# Designing an antibody Fv against L-dopachrome isomerase

The target is L-dopachrome isomerase from Sedentaria: MPQFIINTNVPKAEIPPNMMAEVSELVSKLVGKPETYVATHVLPDQLMTFGGTTGRCALCTLYCIGKIGQEENKRYTAALMEKINRELKIDVDRMYIYYVDQERANVGWNGTTFA

The starting Fv, with heavy (HC) and light (LC) chains each numbered sequentially: VH: QVQLQQSGPELVRPGVSVKISCKGSGYTFPNNEWHWVKQSHAKSLEWIGVFREHSNRTNYNQKFKGRATMTVDKSSSTAYMELARLTSEDSAIYYCARYDYDEYTDELYVYWGQGTSVTVSS VL: DIVLTQSPASLAVSLGQRATISCRASESDDDYIEFSINWFQQKPGQPPKLLISATDKLESGVPARFIGSGSGTDFSLNIHPVEEDDTAMYFCQQYDFFPGTFGGGTKLEIK

Backbone model:
Amino acid sequence: MPQFIINTNVPKAEIPPNMMAEVSELVSKLVGKPETYVATHVLPDQLMTFGGTTGRCALCTLYCIGKIGQEENKRYTAALMEKINRELKIDVDRMYIYYVDQERANVGWNGTTFA
Amino acid sequence: QVQLQQSGPELVRPGVSVKISCKGSGYTFPNNEWHWVKQSHAKSLEWIGVFREHSNRTNYNQKFKGRATMTVDKSSSTAYMELARLTSEDSAIYYCARYDYDEYTDELYVYWGQGTSVTVSS
Amino acid sequence: DIVLTQSPASLAVSLGQRATISCRASESDDDYIEFSINWFQQKPGQPPKLLISATDKLESGVPARFIGSGSGTDFSLNIHPVEEDDTAMYFCQQYDFFPGTFGGGTKLEIK
């Protein structure tokens, strides 16, 4: 179940209106799962620092059942940071993306788990 | 099991439209994708587009954009594809297909209709 | 558009031997998205049937003698041992980039 969460100090008014839909499609293509299962969440206006400064930054997490690994994550990082940089004007050295390989039994959806 | 039943053969003159139906049943995973595929001369397969039931979003092959229109009536579980301004190049078999992804097993299932023959002749 | 080049266009294989069908994808403008190839079998007068998804994942009910493999831009379908029932057209497909595309097909005959 792909979930991509972006916490950022970028103001809500500056979030491009189509960004959520475009990131959803990108995540689907990167992990190779139907967009039907993809959830995206942008939390703007957050009180954040990176490297001790308050310039634009982001803290992100990608959850997925499988599709998480050393080589895959390098590819995801390159693509997702490029997208966030283009959309939110955040330098790629002012982002972290944390990857979580979920267990099926620990992800609920549609009244049950994926186990 | 998933079954897709398409509407019958069409024989039409150039310049008109055809609307093909595809009635589905037996879905394990609702809100999946409807694909439409053209097969010319019994060999070449060409993707027309996709309708994503969850979001009602569509993507069309640019070759068919502006001529093909895909819709879904969710209450009758029926997908439709209308192709306008037909020429002899559009004579083909047209398939609907459901791409059903099972997240529980990480498996893709693809179910096809029986095909609808469209013949464009003057 | 991504072009999938299948080879050979036609293949005749003796019963019990190995058939190898290749599918090569043209390069994309997006280095971050990997190709995930589906393989379909189509017998005369029938719609296509999915054999292999995600390059190498065998579909339920498909015999284990069908083996998909590959990475990058180079992919193959191996059938070993070939049986009489394997006479058909075979197509590779990608849907990682829009528009989705199919290979030109390979006709397999048993002789």

All structures and binding changes here are computed predictions, not measurements.

## The edge of CDR-H2

Does HC Asn56Asp cost any binding? No, predicted binding holds about level. Neither the amide nor the acid keeps a contact with the target, so the added charge has no evident partner. The starting design remains the incumbent, the best so far.

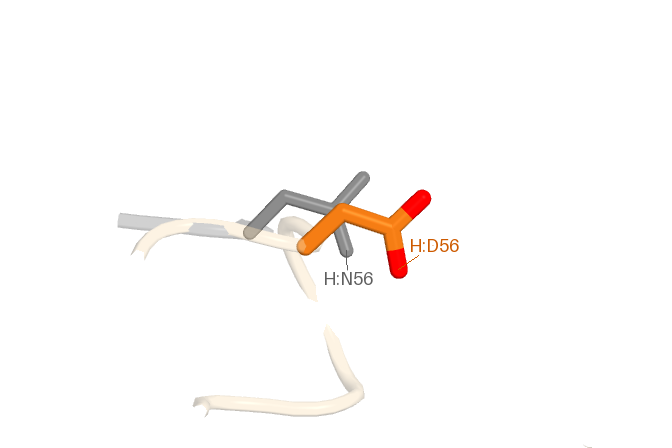
HC Asn56Asp is shown with the old side chain gray and the new one orange; target residues, otherwise blue, are too distant to appear. The close-ups each come from a single predicted structure, whose polar contacts are dashed; the discussion ignores those that don't recur across predictions.

Does HC Ser55Asn + LC Asp30Asn make the association less stable? No, it is predicted to become more stable, and both substitutions are kept. HC Asn55 grazes target Glu35, where serine had no lasting contact. LC position 30 stays clear of the target, and LC Tyr32 loses its packing against target Glu82. These small shifts do not explain the gain.

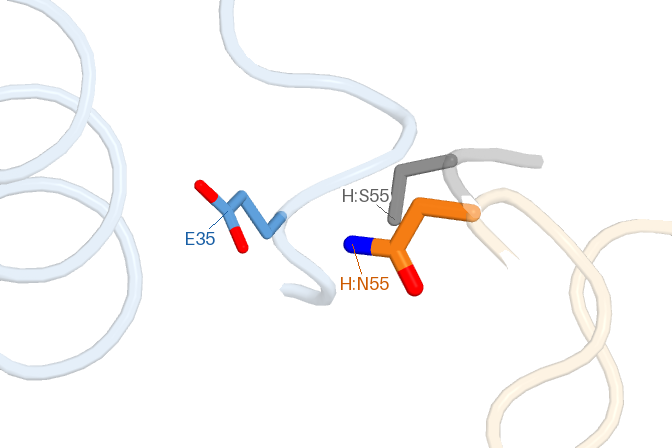
HC Ser55Asn is shown beside target Glu35.

## CDR-H3 and its neighbouring loops

What does HC Asn31Asp + HC Glu103Asp + HC Asp106Glu + LC Glu34Ile do to binding? Predicted binding suffers badly, and the incumbent stays. Beforehand, HC Glu103 forms a salt bridge with target Lys33, and LC Glu34 forms one with target Arg75. Shortening the first acid and removing the second could disrupt both, but the variant cannot be placed reliably, so its contacts are unknown.

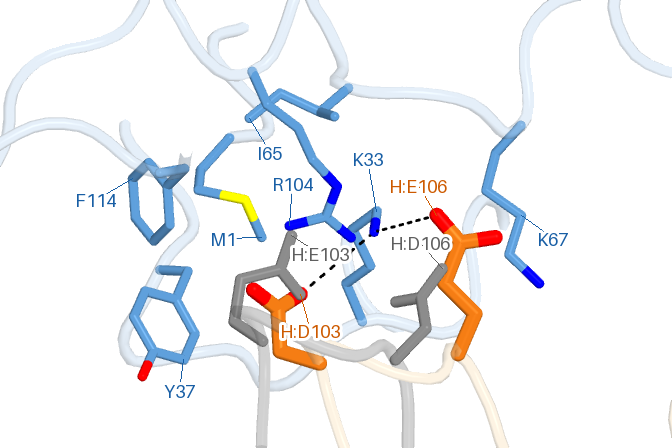
HC Glu103Asp + HC Asp106Glu is shown with target residues including Lys33, Lys67 and Arg104.

Does HC Asn31Asp + HC Tyr101Trp + LC Asp31Pro weaken or strengthen the grip? It strengthens the modelled grip and becomes the incumbent. HC Asp31 keeps asparagine's contact with target Thr36, adds a hydrogen bond to it and reaches Pro34. HC Trp101 covers target Pro34 and Tyr37 as tyrosine did, and its larger ring extends to Met1 and Lys33. LC Pro31 gives up a faint contact with target Arg75, while HC Glu103 trades its bridge to target Lys33 for contacts with Tyr37 and Trp109. Fuller coverage around target Pro34 may explain the gain.

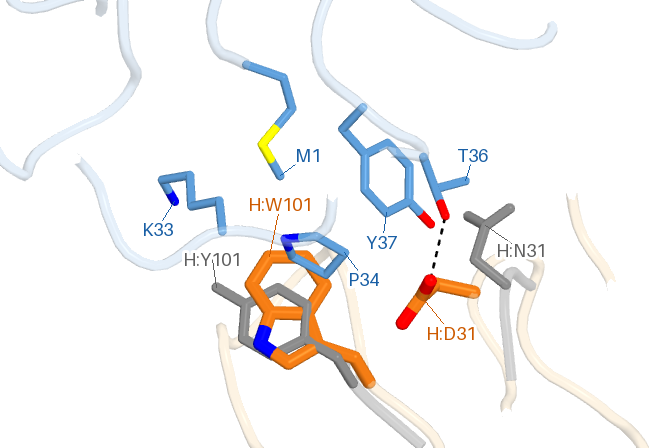
HC Tyr101Trp + HC Asn31Asp is shown with target Met1, Lys33, Pro34, Thr36 and Tyr37.

Could HC Pro30Tyr + HC Asp106Tyr + LC Asp96Thr + LC Phe97Ile weaken the interaction? Yes, it is expected to weaken it greatly, and the set is dropped. In the incumbent, HC Pro30 rests on target Trp109, HC Asp106 pairs with target Lys33 and Arg104, LC Asp96 meets target Lys29, and LC Phe97 covers target Gly32 to Pro34. No dependable structure emerges for the variant, so lost charge pairing and aromatic packing are only plausible causes.

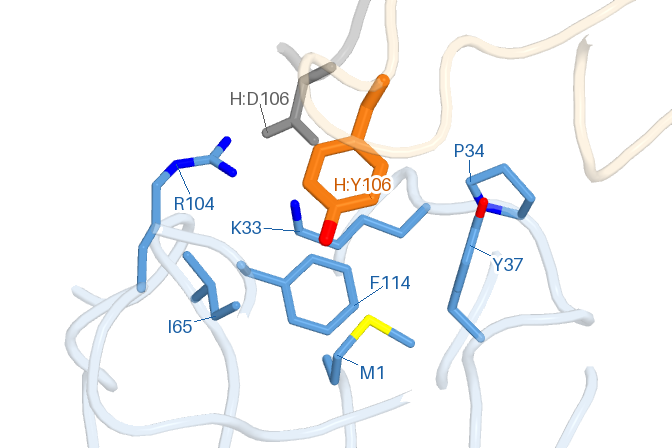
HC Asp106Tyr is shown with target residues including Lys33, Ile65 and Arg104.

Does HC Tyr104Met + HC Asp106Asn cost any binding? Yes, much predicted binding is lost, and neither is kept. HC Met104 still lies against target Phe114 but lacks the backbone hydrogen bond to target Arg104. HC Asn106 only brushes target Lys33 and Arg104, where aspartate formed salt bridges. Asparagine is nearly the same size, which suggests that charge matters here, although the methionine may share the blame.

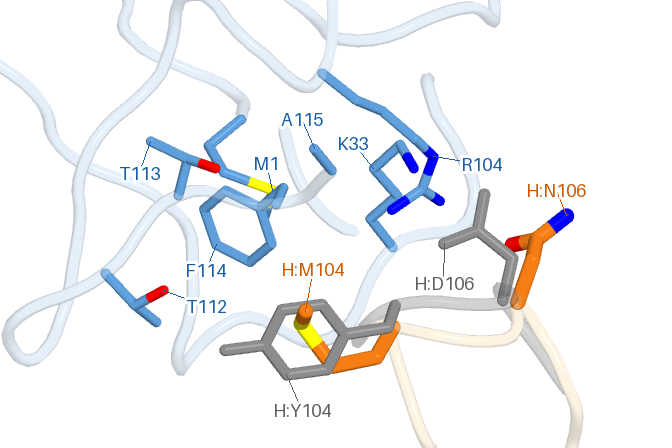
HC Tyr104Met + HC Asp106Asn is shown with target residues including Lys33, Arg104 and Phe114.

Does HC Tyr104Trp + HC Asp106Trp make the association less stable? Yes, the computed association is far less stable, and the incumbent stands. HC Trp104 spreads over target Trp109, Thr112 and Phe114, while HC Trp106 replaces the salt bridges with broad packing that includes target Tyr37 and Ile65. HC Pro30, HC Asp31 and HC His54 each lose packing. Added bulk seems a poor replacement for an acid among basic residues.

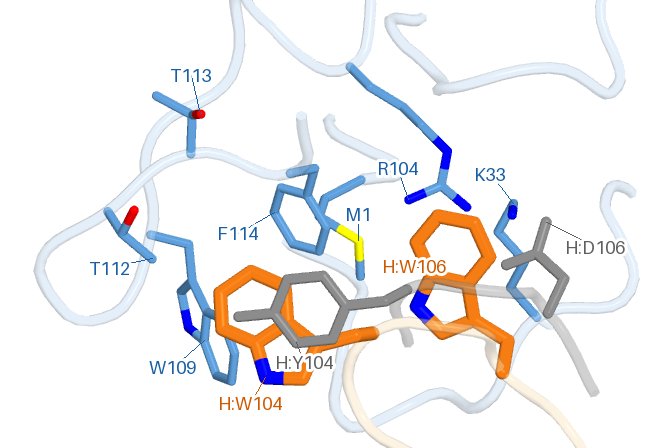
HC Tyr104Trp + HC Asp106Trp is shown with target residues including Lys33, Arg104, Trp109 and Phe114.

## CDR-L3

What does LC Pro99Thr do to binding? Predicted binding improves greatly, and the substitution is carried forward. Neither residue holds a contact with the target, so the effect appears indirect. LC Asp96 gains a salt bridge to target Lys29, and LC Ile33 meets target Leu26. HC Glu103 recovers its bridge to target Lys33, giving up the Tyr37 hydrogen bond and Trp109 contact. Removing proline's backbone constraint may let the loop settle more favourably.

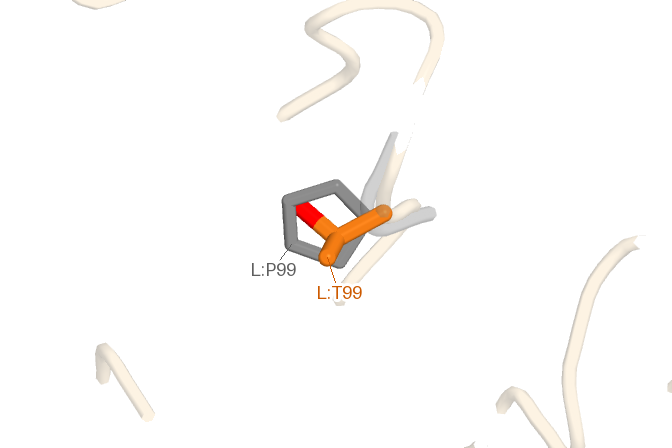
LC Pro99Thr is shown with no target residue near enough to draw.

## Charged and aromatic contacts across both chains

Does HC Asn32Val + HC Glu33Gln + HC Asp106Glu + HC Glu107Thr weaken or strengthen the grip? It strengthens the predicted grip, and all four join the incumbent. Of these positions, only HC 106 engages the target, before or after. Glutamate keeps the bridges to target Lys33 and Arg104 and, being a carbon longer, also reaches Lys67. HC Glu103 gains a bridge to target Arg104, and HC Tyr104 now hydrogen-bonds to target Thr113 instead of Arg104. The longer reach may help, but HC Asp106Glu also appeared in an earlier losing round, so it guarantees nothing.

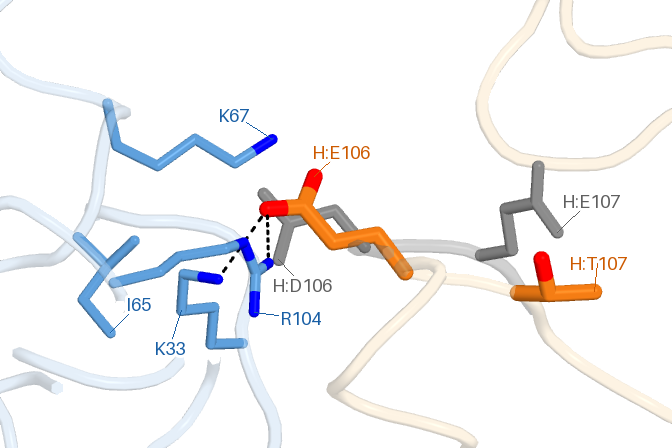
HC Asp106Glu + HC Glu107Thr is shown with target Lys33, Ile65, Lys67 and Arg104.

Could HC Arg52Asp + HC Glu106Phe + LC Tyr32Leu + LC Asp96Tyr weaken the interaction? Yes, a severe weakening is predicted, and the set is discarded. HC Asp52 loses arginine's bridge to target Glu35. HC Phe106 and LC Tyr96 still touch the target but cannot form salt bridges. LC Leu32 stays on target Ala78 and Ala79 without the backbone hydrogen bond to Arg75. Losing so much charge pairing is the likely cause.

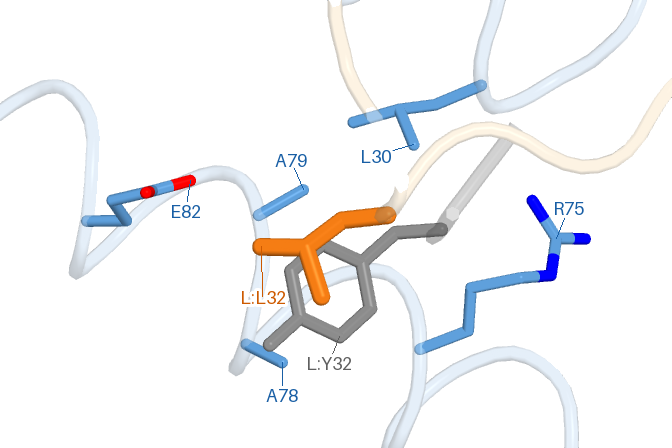
LC Tyr32Leu is shown with target residues including Arg75, Ala78 and Ala79.

Does LC Asn30Ile + LC Phe97Trp cost any binding? Yes, modelled binding falls, and the incumbent is retained. LC Ile30 exchanges a glancing contact with target Leu26 for packing against Lys29. LC Trp97 covers the same target stretch as phenylalanine, Gly32 to Pro34. Farther away, HC Glu106 loses its bridge to target Lys67, which may outweigh the added packing.

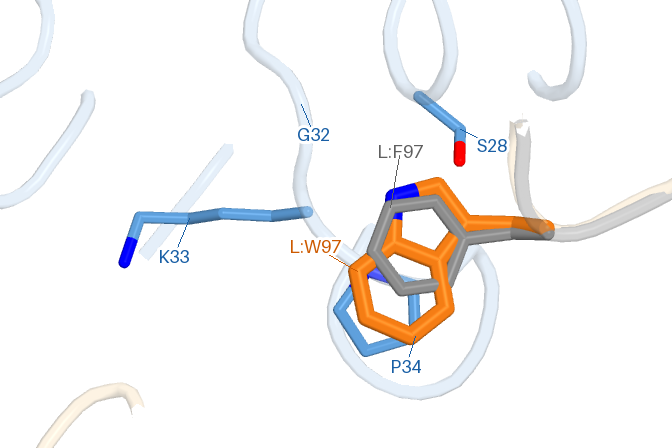
LC Phe97Trp is shown with target Ser28, Gly32, Lys33 and Pro34.

Does HC Asp31Ala + HC Glu103Asn + HC Tyr104Met + LC Asp96Val make the association less stable? Yes, predicted stability drops sharply, and none is kept. HC Ala31 lets go of target Pro34 and Thr36, HC Asn103 loses the bridges to target Lys33 and Arg104, and LC Val96 merely skims target Lys29. HC Met104 adds packing against target Trp109 and Thr112, apparently too little to offset three missing acids.

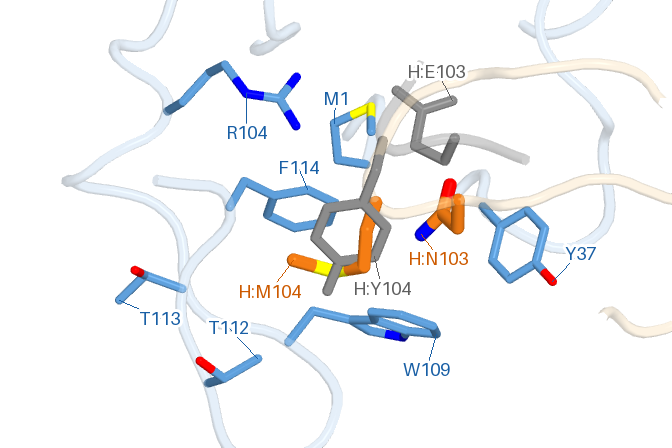
HC Glu103Asn + HC Tyr104Met is shown with target residues including Tyr37, Arg104, Trp109 and Phe114.

What does HC Asp31Thr + HC Tyr104Trp do to binding? Computed binding is essentially unaltered, so the incumbent stays. HC Thr31 still meets target Pro34 and Thr36, losing the hydrogen bond but reaching Tyr37. HC Trp104 keeps tyrosine's contacts with target Thr113 and Phe114 and adds Trp109. Both may be tolerated, or their effects may cancel. This points toward HC Asp106Trp as the main liability in the double-tryptophan round.

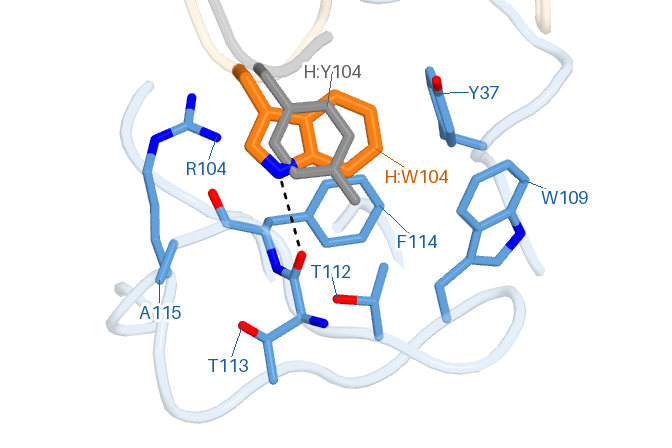
HC Tyr104Trp is shown with target residues including Trp109, Thr113 and Phe114.

Could HC Asp31Thr + LC Asp96Thr weaken the interaction? Yes, it is expected to, and the pair is set aside. HC Thr31 preserves the hydrogen bond to target Thr36, but LC Thr96 loses target Lys29 entirely, and HC Glu106 loses its bridge to target Lys67. Since HC Asp31Thr also featured in a neutral round, the missing LC acid is the likelier cause.

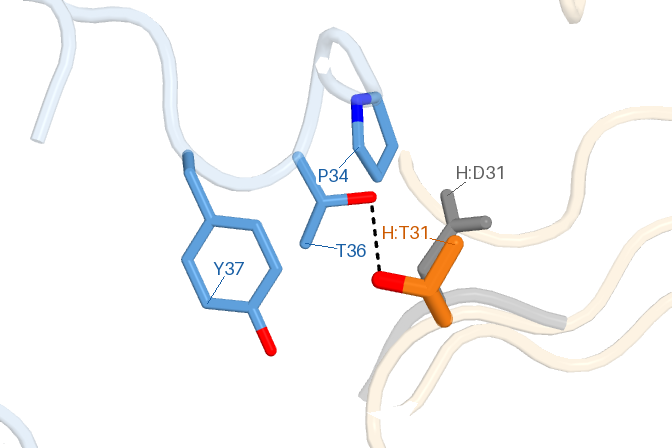
HC Asp31Thr is shown with target Pro34, Thr36 and Tyr37.

## The whole interface

The best design carries HC Asn31Asp + Asn32Val + Glu33Gln + Ser55Asn + Tyr101Trp + Asp106Glu + Glu107Thr and LC Asp30Asn + Asp31Pro + Pro99Thr.

It is predicted to bind far better than the start, through a confidently modelled interface: VH: QVQLQQSGPELVRPGVSVKISCKGSGYTFPDVQWHWVKQSHAKSLEWIGVFREHNNRTNYNQKFKGRATMTVDKSSSTAYMELARLTSEDSAIYYCARYDWDEYTETLYVYWGQGTSVTVSS VL: DIVLTQSPASLAVSLGQRATISCRASESDNPYIEFSINWFQQKPGQPPKLLISATDKLESGVPARFIGSGSGTDFSLNIHPVEEDDTAMYFCQQYDFFTGTFGGGTKLEIK

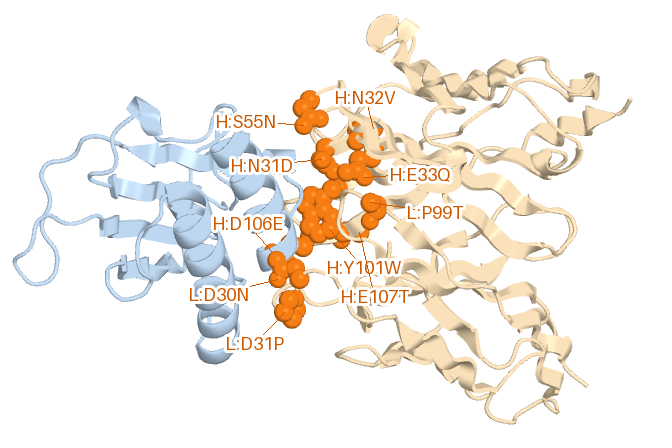
The final complex shows the target pale blue, the binder pale orange and the changed side chains as orange spheres.

What does this target want from a binder? The predictions favour complementary charges: glutamates at HC 103 and HC 106 facing the target's Lys33, Lys67 and Arg104 cluster, LC Asp96 facing target Lys29, LC Glu34 facing target Arg75, and HC Arg52 facing target Glu35.

Around these they favour aromatics, with HC Trp101 and LC Phe97 on target Pro34, tyrosine or tryptophan at HC 104 on target Phe114, and LC Tyr32 on target Ala78 and Ala79. A small polar residue at HC 31 suits target Thr36. Threonine in place of proline at LC 99 is the only gain traced to a single substitution; the other preferences are inferred from combinations.

Above all, the predictions argue against trading the salt-bridging acids for neutral or bulky residues, even ones that touch more of the target.